An isoleucine follows a proline in a loop of the target, offering a hydrophobic side chain beside a strand surface that mixes valines with arginines and lysines. The target is an addiction module toxin of the RelE/StbE family from the Microgenomates group, and the binder is a helical miniprotein of 93 residues. All the structures and binding outcomes here come from computation, with none measured.

Target sequence: MSQSYQVEYLPLTEKFFKKHPANLCSQILEKVDLVARDPFAPNSNLTQLKDPISGFRLRIGDFRIIYVLDKENRRLVVVKIDHRSSVYKP

Starting binder sequence: SEEEREELLDALAIAALYFAYRAAKGDSGAESFLAALDEELKRAGLDREEFLARIKENRREYEAEVEKALGPLDEKGRFEFNKYLSLASLYAD

Structure prediction before any mutation:
């Protein structure tokens, strides 16, 4: 079995976590931890971008979590957390 | 899709900014991340000048936040930070 990756959240994500309810933040943290256990598992809920550069997008509700894998150091680096759409809804 | 590609490239540029800053503060793991990123850009055939411009745009927007999160750089650190951001300095002859 693959060893788990260490999860790292870049400072940009801190504002997201401060602005949103604790239960949403906990859901995001839990799902990212699950992905980090085996980022290459066949049944991961991932949309891999088709560019040769390894980039991944994980969808949780109305939010998208964009992360990259640092395979040599076994780190899953969460770069950004955004709304699924940048268009406001009334 | 083009929107997804642009989003990934922007995210990679943000990551490069933060890891360059961490490398400037002495984190050798951050340096190896930047080297791996540069290799992937070359392998993918992406325009490095365009990617460097993306880094510059994100630096202008986020540098103060990075400094707040990671602490200030001294003169040596500022020199190293600019060096790592160029990516070209990772290929010393």
């Amino acid at each position: 079995m693959s060893q788990s990756y260490q999860v790292e959240y870049l400072p940009l994500t801190e504002k997201f976590f401060k602005k949103h309810p604790a239960n949403l933040c906990s859901q995001i943290l839990e799902k990212v931890d699950l992905v980090a256990r085996d980022p290459f598992a066949p049944n991961s809920n991932l949309t891999q971008l088709k560019d040769p550069i390894s980039g991944f997008r994980l969808r949780i509700g109305d939010f998208r979590i964009i992360y990259v894998l640092d395979k040599e150091n076994r780190r899953l680096v969460v770069v950004k957390i955004d709304h699924r759409s940048s268009v406001y809804k009334p | 899709s083009e929107e997804e590609r642009e989003e990934l490239l922007d995210a990679l540029a943000i990551a490069a900014l933060y890891f360059a800053y961490r490398a400037a503060k002495g984190d050798s793991g951050a340096e190896s991340f930047l080297a791996a990123l540069d290799e992937e850009l070359k392998r993918a055939g992406l325009d490095r000048e365009e990617f460097l411009a993306r880094i510059k745009e994100n630096r202008r927007e986020y540098e103060a936040e990075v400094e707040k999160a990671l602490g200030p750089l001294d003169e040596k650190g500022r020199f190293e930070f600019n060096k790592y951001l160029s990516l070209a300095s990772l290929y010393a002859d």

Each variant carries substitutions in the binder and is compared with the incumbent, the best design so far.

What happens with Glu4Arg + Phe19Tyr + Ala44Arg + Leu70Phe? In the starting binder, Glu4 forms a salt bridge with target Arg57, Phe19 packs against target Val77, Ala44 grazes target Asp51 and Pro52, and Leu70 has no steady contact. The calculation disfavors the variant and cannot place it confidently. Putting an arginine opposite an arginine plausibly turns attraction into repulsion, though the other substitutions may contribute.

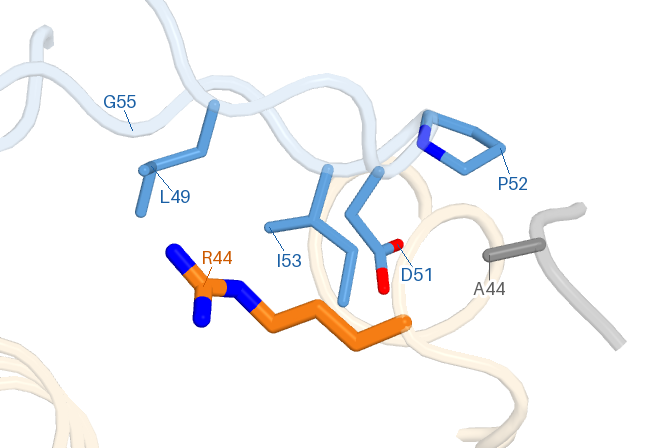
Ala44Arg overlaid on the earlier pose near target Asp51, Pro52 and Ile53, with the old side chain gray, the new one orange and target residues blue. In every panel, a dashed line is a polar contact in that particular model; some don't hold up in repeat predictions, and the text doesn't count them.

How does Gly29Pro + Tyr62Phe fare? The backbone of binder Gly29, in the second helix, hydrogen-bonds to target Arg75, while binder Tyr62, in the third, rests on target Leu12. This pair is disfavored, and its binding geometry is uncertain. Proline restricts the backbone and lacks an amide hydrogen, which may disturb the first contact, but the lost tyrosine hydroxyl could also matter.

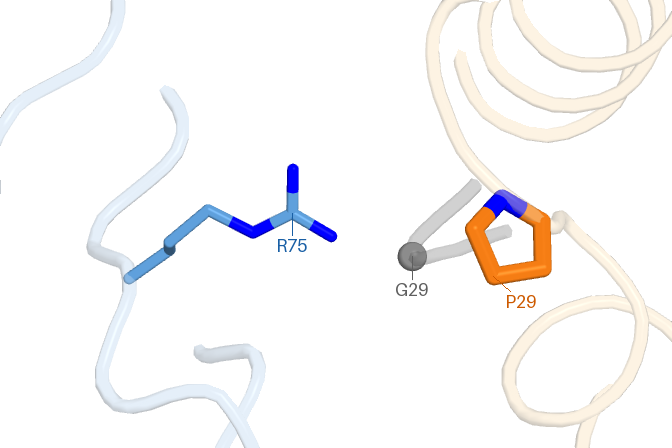
Gly29Pro overlaid on the earlier pose beside target Arg75.

What about Glu4Asp + Ala15Ile + Arg22Glu + Tyr62Phe? Binder Glu4 and Arg22 pair with target Arg57 and Glu8 respectively, Ala15 brushes target Leu10 and Val79, and Tyr62 touches target Leu12. The calculation strongly disfavors this variant, giving it no reliable placement. Both salt bridges are probably at risk, one from a shorter side chain and the other from a reversed charge.

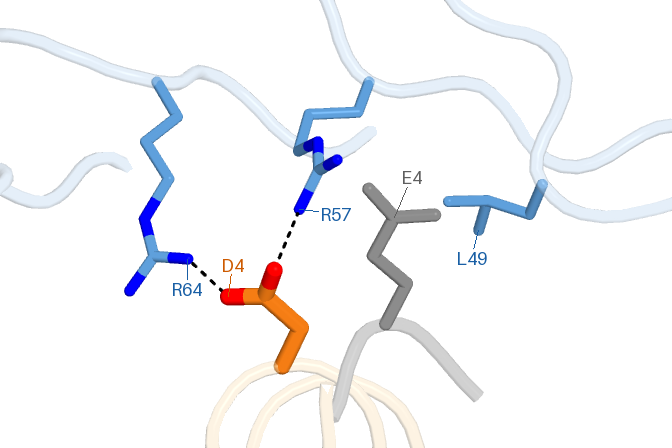
Glu4Asp with target Leu49, Arg57 and Arg64.

Where does Ile14Phe + Phe33Asp + Leu46Thr + Glu65Gln lead? Binder Ile14 and Phe33 cover target Val79 and Val68, Glu65 pairs with target Lys15, and Leu46, in a loop, has no steady partner. The variant is heavily disfavored and finds no convincing pose. An aspartate against a valine would be costly to strip of water, making it one likely culprit.

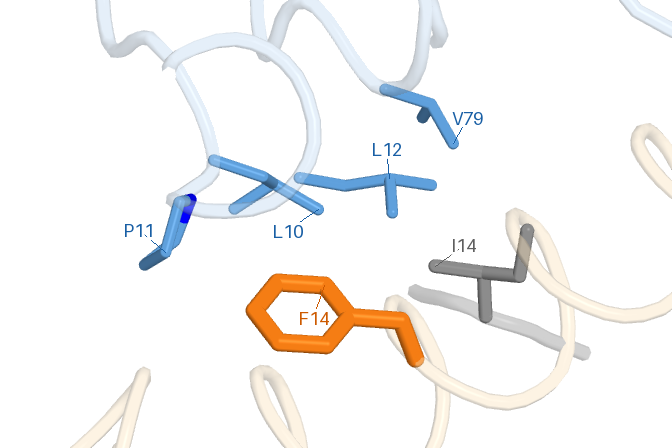
Ile14Phe with target Leu10, Pro11, Leu12 and Val79.

What would you expect of Leu8Pro + Tyr18Leu + Phe33Met + Leu41Arg? Binder Leu8 lies against target Leu49, Tyr18 against target Leu10 and Pro11, and Phe33 against target Val68, while Leu41 makes no steady contact. It is disfavored by the calculation, with its position on the target unresolved. Proline may kink the first helix, and two aromatic contact surfaces are removed at the same time.

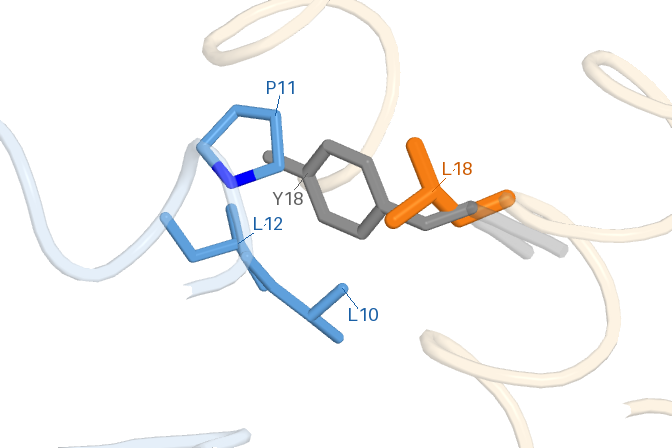
Tyr18Leu with target Leu10, Pro11 and Leu12.

What does Glu7Asp + Arg22Tyr do? Binder Glu7 bridges target Arg57 and Arg64 and touches target Ile66, and binder Arg22 pairs with target Glu8 despite the nearby positive charge of target Arg75. The calculation disfavors it by a wide margin, and no dependable complex emerges. Aspartate may fall short of the arginines, and tyrosine cannot form a salt bridge.

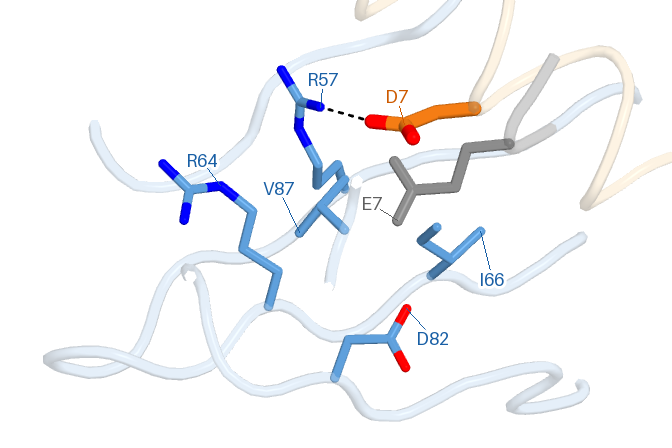
Glu7Asp with target Arg57, Arg64, Ile66 and Asp82.

And Gly29Asp + Glu40Asp? Binder Gly29 has its backbone hydrogen bond to target Arg75, and Glu40 only skims target Pro52 and Ile53. This variant is strongly favored by the calculation and becomes the incumbent, carrying both substitutions forward. Asp29 packs against target Asn73 and makes its backbone hydrogen bond there, while Asp40 just grazes target Ile53. Elsewhere, binder Leu8 gains target Lys50 and Ile53, and binder Phe19 gains target Arg75. The binder seems to seat better overall, although neither substitution can be credited alone.

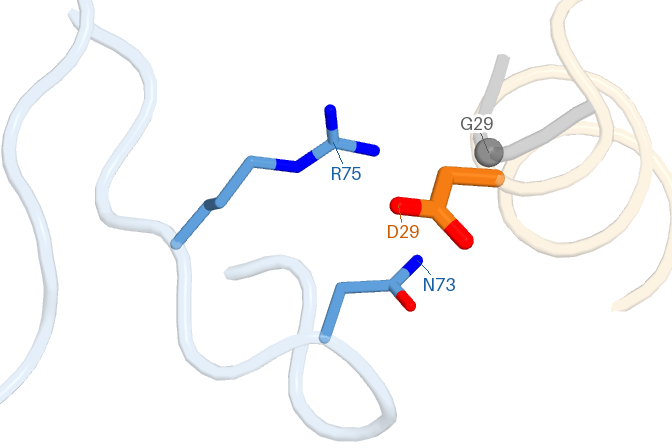
Gly29Asp with target Asn73 and Arg75.

How does Ala53Arg + Arg59Lys compare? Both positions lie in the binder's third helix, without steady target contacts. The calculation disfavors the pair. The new side chains also stay clear of the target, yet binder Glu4 loses its packing on target Leu49, and binder Leu8 and Leu46 lose target Lys50. The effect is presumably indirect, and the contacts do not reveal its cause.

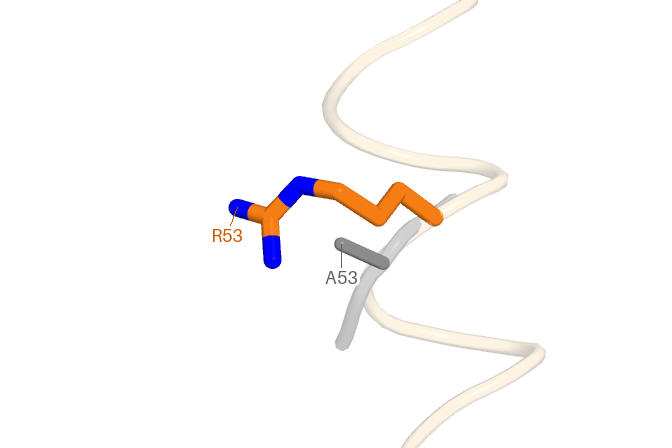
Ala53Arg, with no target residue near enough to be drawn.

What follows from Leu8Lys + Phe19Tyr + Ala44Glu + Tyr62Phe? In the incumbent, Leu8 packs against target Leu49, Lys50 and Ile53, and Ala44 shares the last two. Binder Phe19 touches target Arg75 and Val77, and Tyr62 target Leu12. The result is sharply disfavored. Lys8 only brushes target Lys50 and Gly55, Tyr19 keeps just target Val77, and Phe62 loses its contact. Binder Glu44 and Asp29 gain salt bridges to target Lys50 and Arg75, but these apparently cannot repay the lost hydrophobic packing.

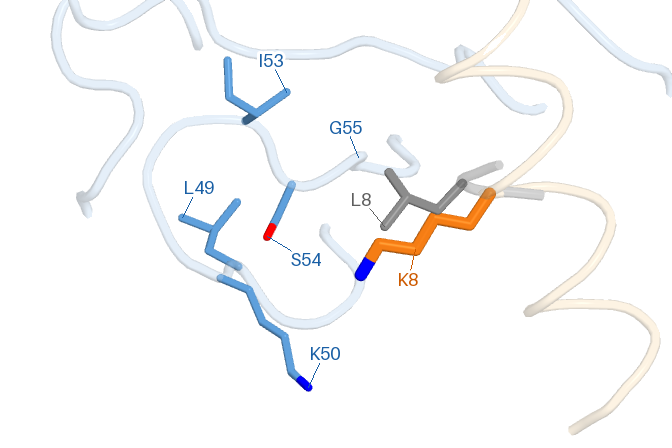
Leu8Lys with target Leu49, Lys50, Ile53 and Gly55.

What of Arg43Val + Ala44Trp + Leu46Asp + Tyr62Leu? Binder Arg43 rests on target Pro52, Ala44 and Leu46 both on target Lys50 and Ile53, and Tyr62 on target Leu12. Here the calculation disfavors the variant. Val43 hardly reaches the proline, Trp44 retains only the isoleucine, and Asp46 and Leu62 have no steady partners. New salt bridges from binder Asp29 and Asp47 to target Arg75 and Lys50 again seem poor compensation for packing.

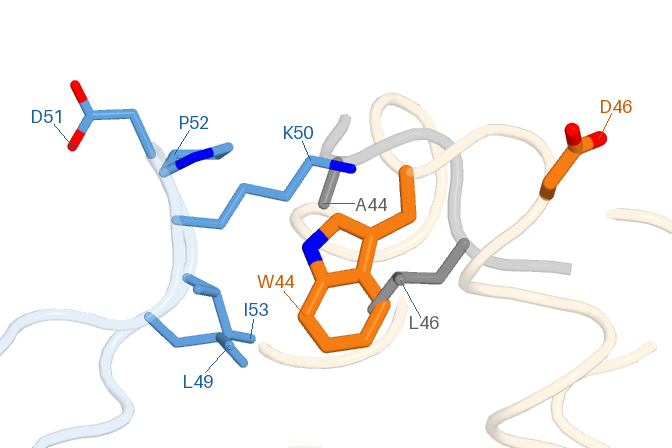
Ala44Trp and Leu46Asp with the target loop from Leu49 to Ile53.

How is Leu12Tyr + Ala44Ile received? The binder's own Leu12 packs against target Ile53, as does Ala44, which also touches target Lys50. The combination is strongly disfavored, with no trustworthy pose. Two larger side chains converging on one loop may simply crowd it.

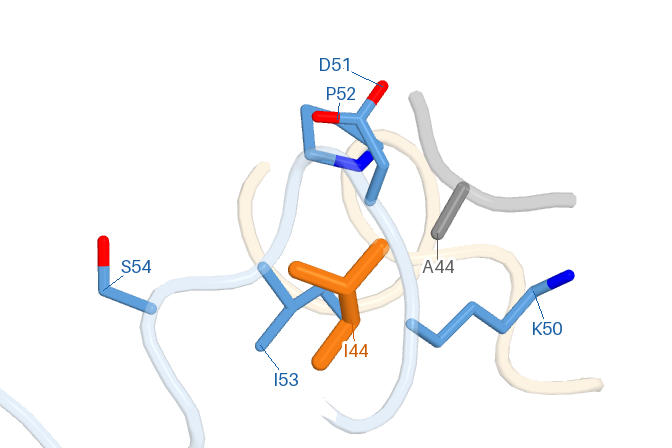
Ala44Ile overlaid on the earlier pose along target Lys50 to Ser54.

What comes of Glu3Leu + Asp10Arg + Tyr18Arg + Ser32Ala? Binder Glu3 and Asp10 pair with target Arg64 and Lys80. Binder Tyr18 hydrogen-bonds to target Glu8 while covering target Leu10 and Pro11, and Ser32 hydrogen-bonds to target Asn73. The calculation heavily disfavors the variant and cannot settle on a complex. Likely costs include the removed polar partners and an arginine facing a lysine.

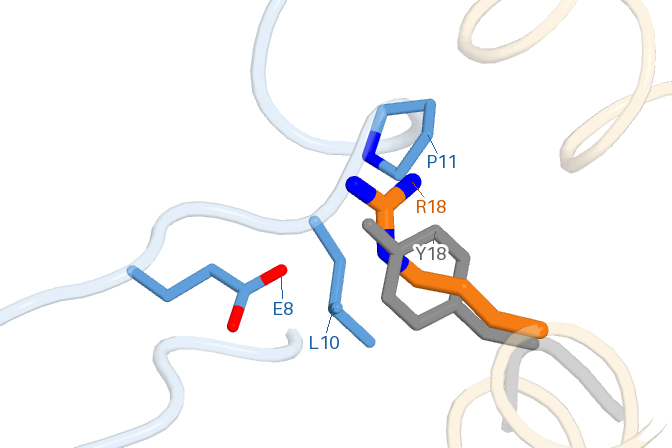
Tyr18Arg overlaid on the earlier pose with target Glu8, Leu10 and Pro11.

Where does Glu4Val + Ile14Phe + Asp40Leu + Ala44Leu stand? Binder Glu4 touches target Leu49 and pairs with target Arg57, Ile14 covers target Val79, Asp40 grazes target Ile53, and Ala44 meets target Lys50 and Ile53. It is disfavored by a large margin, and its placement is doubtful. Valine forfeits the salt bridge, and the bulkier replacements may not fit, so added hydrophobicity appears insufficient in itself.

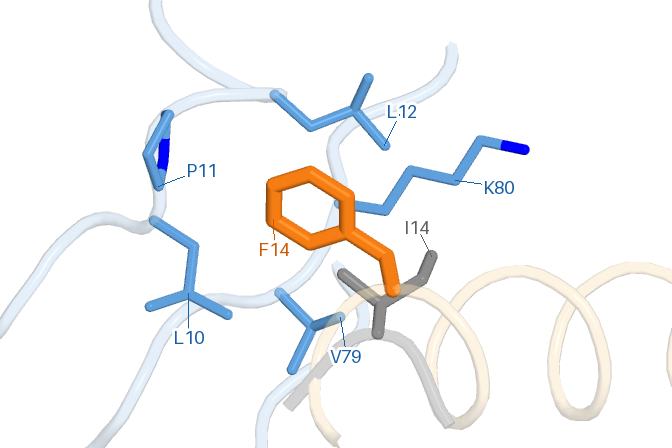
Ile14Phe with target Leu10, Pro11, Val79 and Lys80.

What is the effect of Arg22Phe + Asp29Gly + Ala44Arg + Asn82Gly? Binder Arg22 pairs with target Glu8, Asp29 engages target Asn73, and Ala44 meets target Lys50 and Ile53, while Asn82, in the fourth helix, has no steady contact. This one is strongly disfavored and lacks a credible pose. Returning to glycine may undo the earlier gain, but a lost salt bridge and an arginine beside target Lys50 are also possible causes.

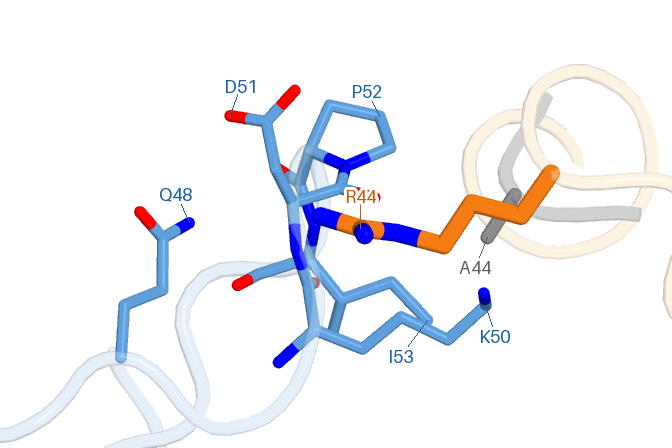
Ala44Arg overlaid on the earlier pose with target Lys50, Asp51, Pro52 and Ile53.

What about Leu12Asp + Leu46Ile? Both binder leucines pack against target Ile53, and Leu46 also against target Lys50. The calculation strongly disfavors the pair, leaving the binding mode undefined. A charge against the isoleucine seems more damaging than exchanging leucine for its isomer, though the two are not tested separately.

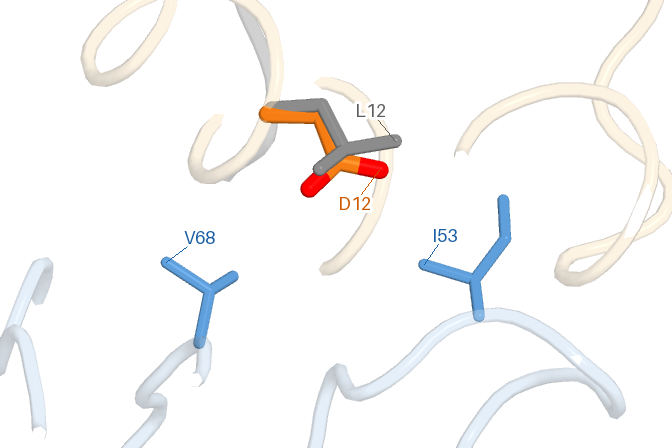
Leu12Asp overlaid on the earlier pose with target Ile53 and Val68.

How does Arg5Asn + Glu50Lys + Glu65Leu + Ser86Glu turn out? Binder Glu65 forms a salt bridge with target Lys15, and the other three have no steady contacts. The variant is favored by the calculation, and all four substitutions pass into the new incumbent. Leu65 packs against target Leu12, Asn5 brushes target Leu49 and Lys50, and the other two remain without partners. Binder Tyr18 gains packing on target Glu8, while Phe19 loses target Arg75. Trading a probably exposed salt bridge for a leucine pair is a plausible, unisolated source of the gain.

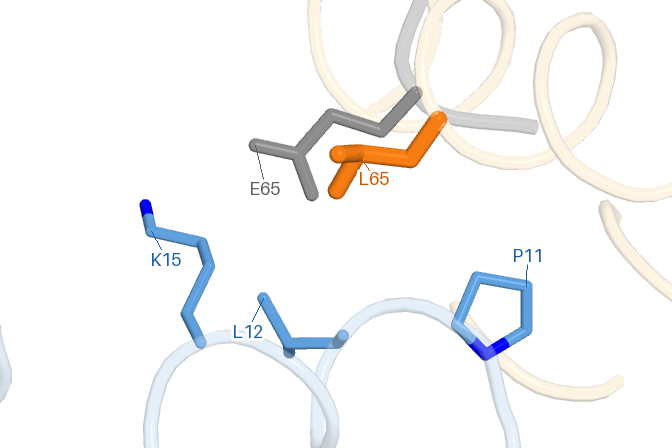
Glu65Leu with target Pro11, Leu12 and Lys15.

What does Ala35Glu + Arg43Glu bring? Binder Ala35 has no steady partner, and Arg43 now only grazes target Pro52. The calculation disfavors this variant. Glu43 packs against the proline and Glu35 stays out of contact, so the contacts do not explain the result.

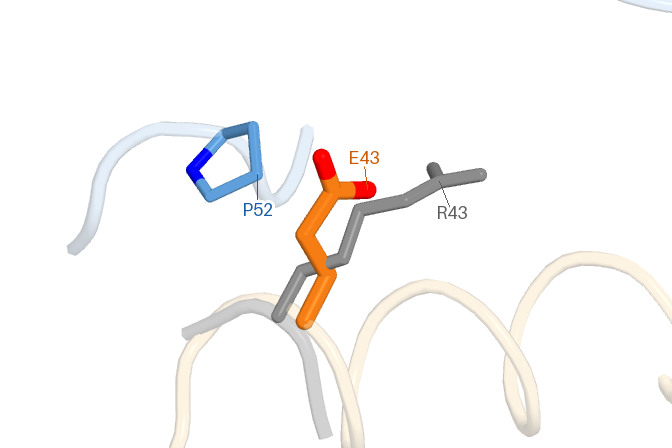
Arg43Glu beside target Pro52.

And Leu12Tyr + Arg43Glu? Binder Leu12 sits on target Ile53, and Arg43 lightly touches target Pro52. Against the incumbent, the pair is disfavored. Tyr12 hydrogen-bonds to the backbone of target Ser54, and Glu43 only skims the proline. Binder Leu8 loses target Ile53, and Ala44 loses both that residue and target Lys50. The tyrosine may push the loop away, consistent with its earlier appearance, although Arg43Glu also recurs in disfavored variants.

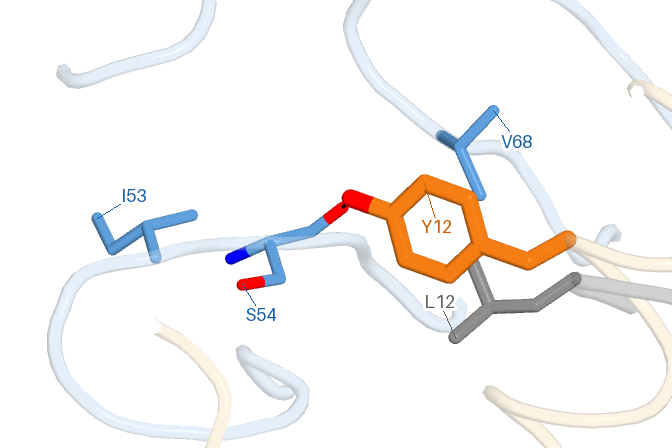
Leu12Tyr with target Ile53, Ser54 and Val68.

The best design overall is the starting binder with Arg5Asn + Gly29Asp + Glu40Asp + Glu50Lys + Glu65Leu + Ser86Glu. The calculation strongly favors it over the start and models its interface confidently.

Final binder sequence: SEEENEELLDALAIAALYFAYRAAKGDSDAESFLAALDEDLKRAGLDREKFLARIKENRREYEALVEKALGPLDEKGRFEFNKYLELASLYAD

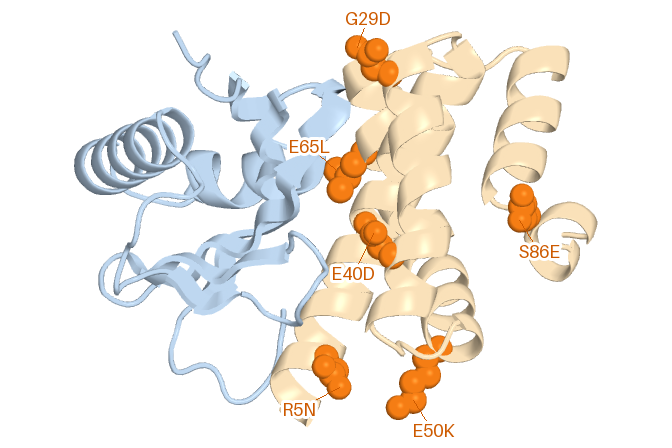
The final complex, with the target pale blue, the binder pale orange and side chains that differ from the start as orange spheres.

What, then, does this target want? Since substitutions always come in groups, the preferences at single positions are inferences. The predictions favor binder leucines at 8, 12 and 46 and a small Ala44 around the target loop bearing Lys50 and Ile53. They favor hydrophobic cover for the target's strand valines, with binder Ala11 and Ile14 on Val79, Phe19 on Val77 and Phe33 on Val68. The target's Leu10, Pro11 and Leu12 take further packing from binder Tyr18, Tyr62, Leu65 and Ala69.

Around these patches, the predictions favor binder glutamates at 4 and 7, facing target Arg57 and, from position 7, Arg64, with binder Arg22 and the Tyr18 hydroxyl meeting target Glu8. In the final model, binder Asp29 engages target Asn73 and Arg75, and Ser32 hydrogen-bonds to target Glu72 and Asn73. The calculation disfavors variants that put charges on the hydrophobic contacts, enlarge position 44, introduce proline into the contacting helices, or shorten or reverse the charged partners of target Arg57, Arg64 and Glu8.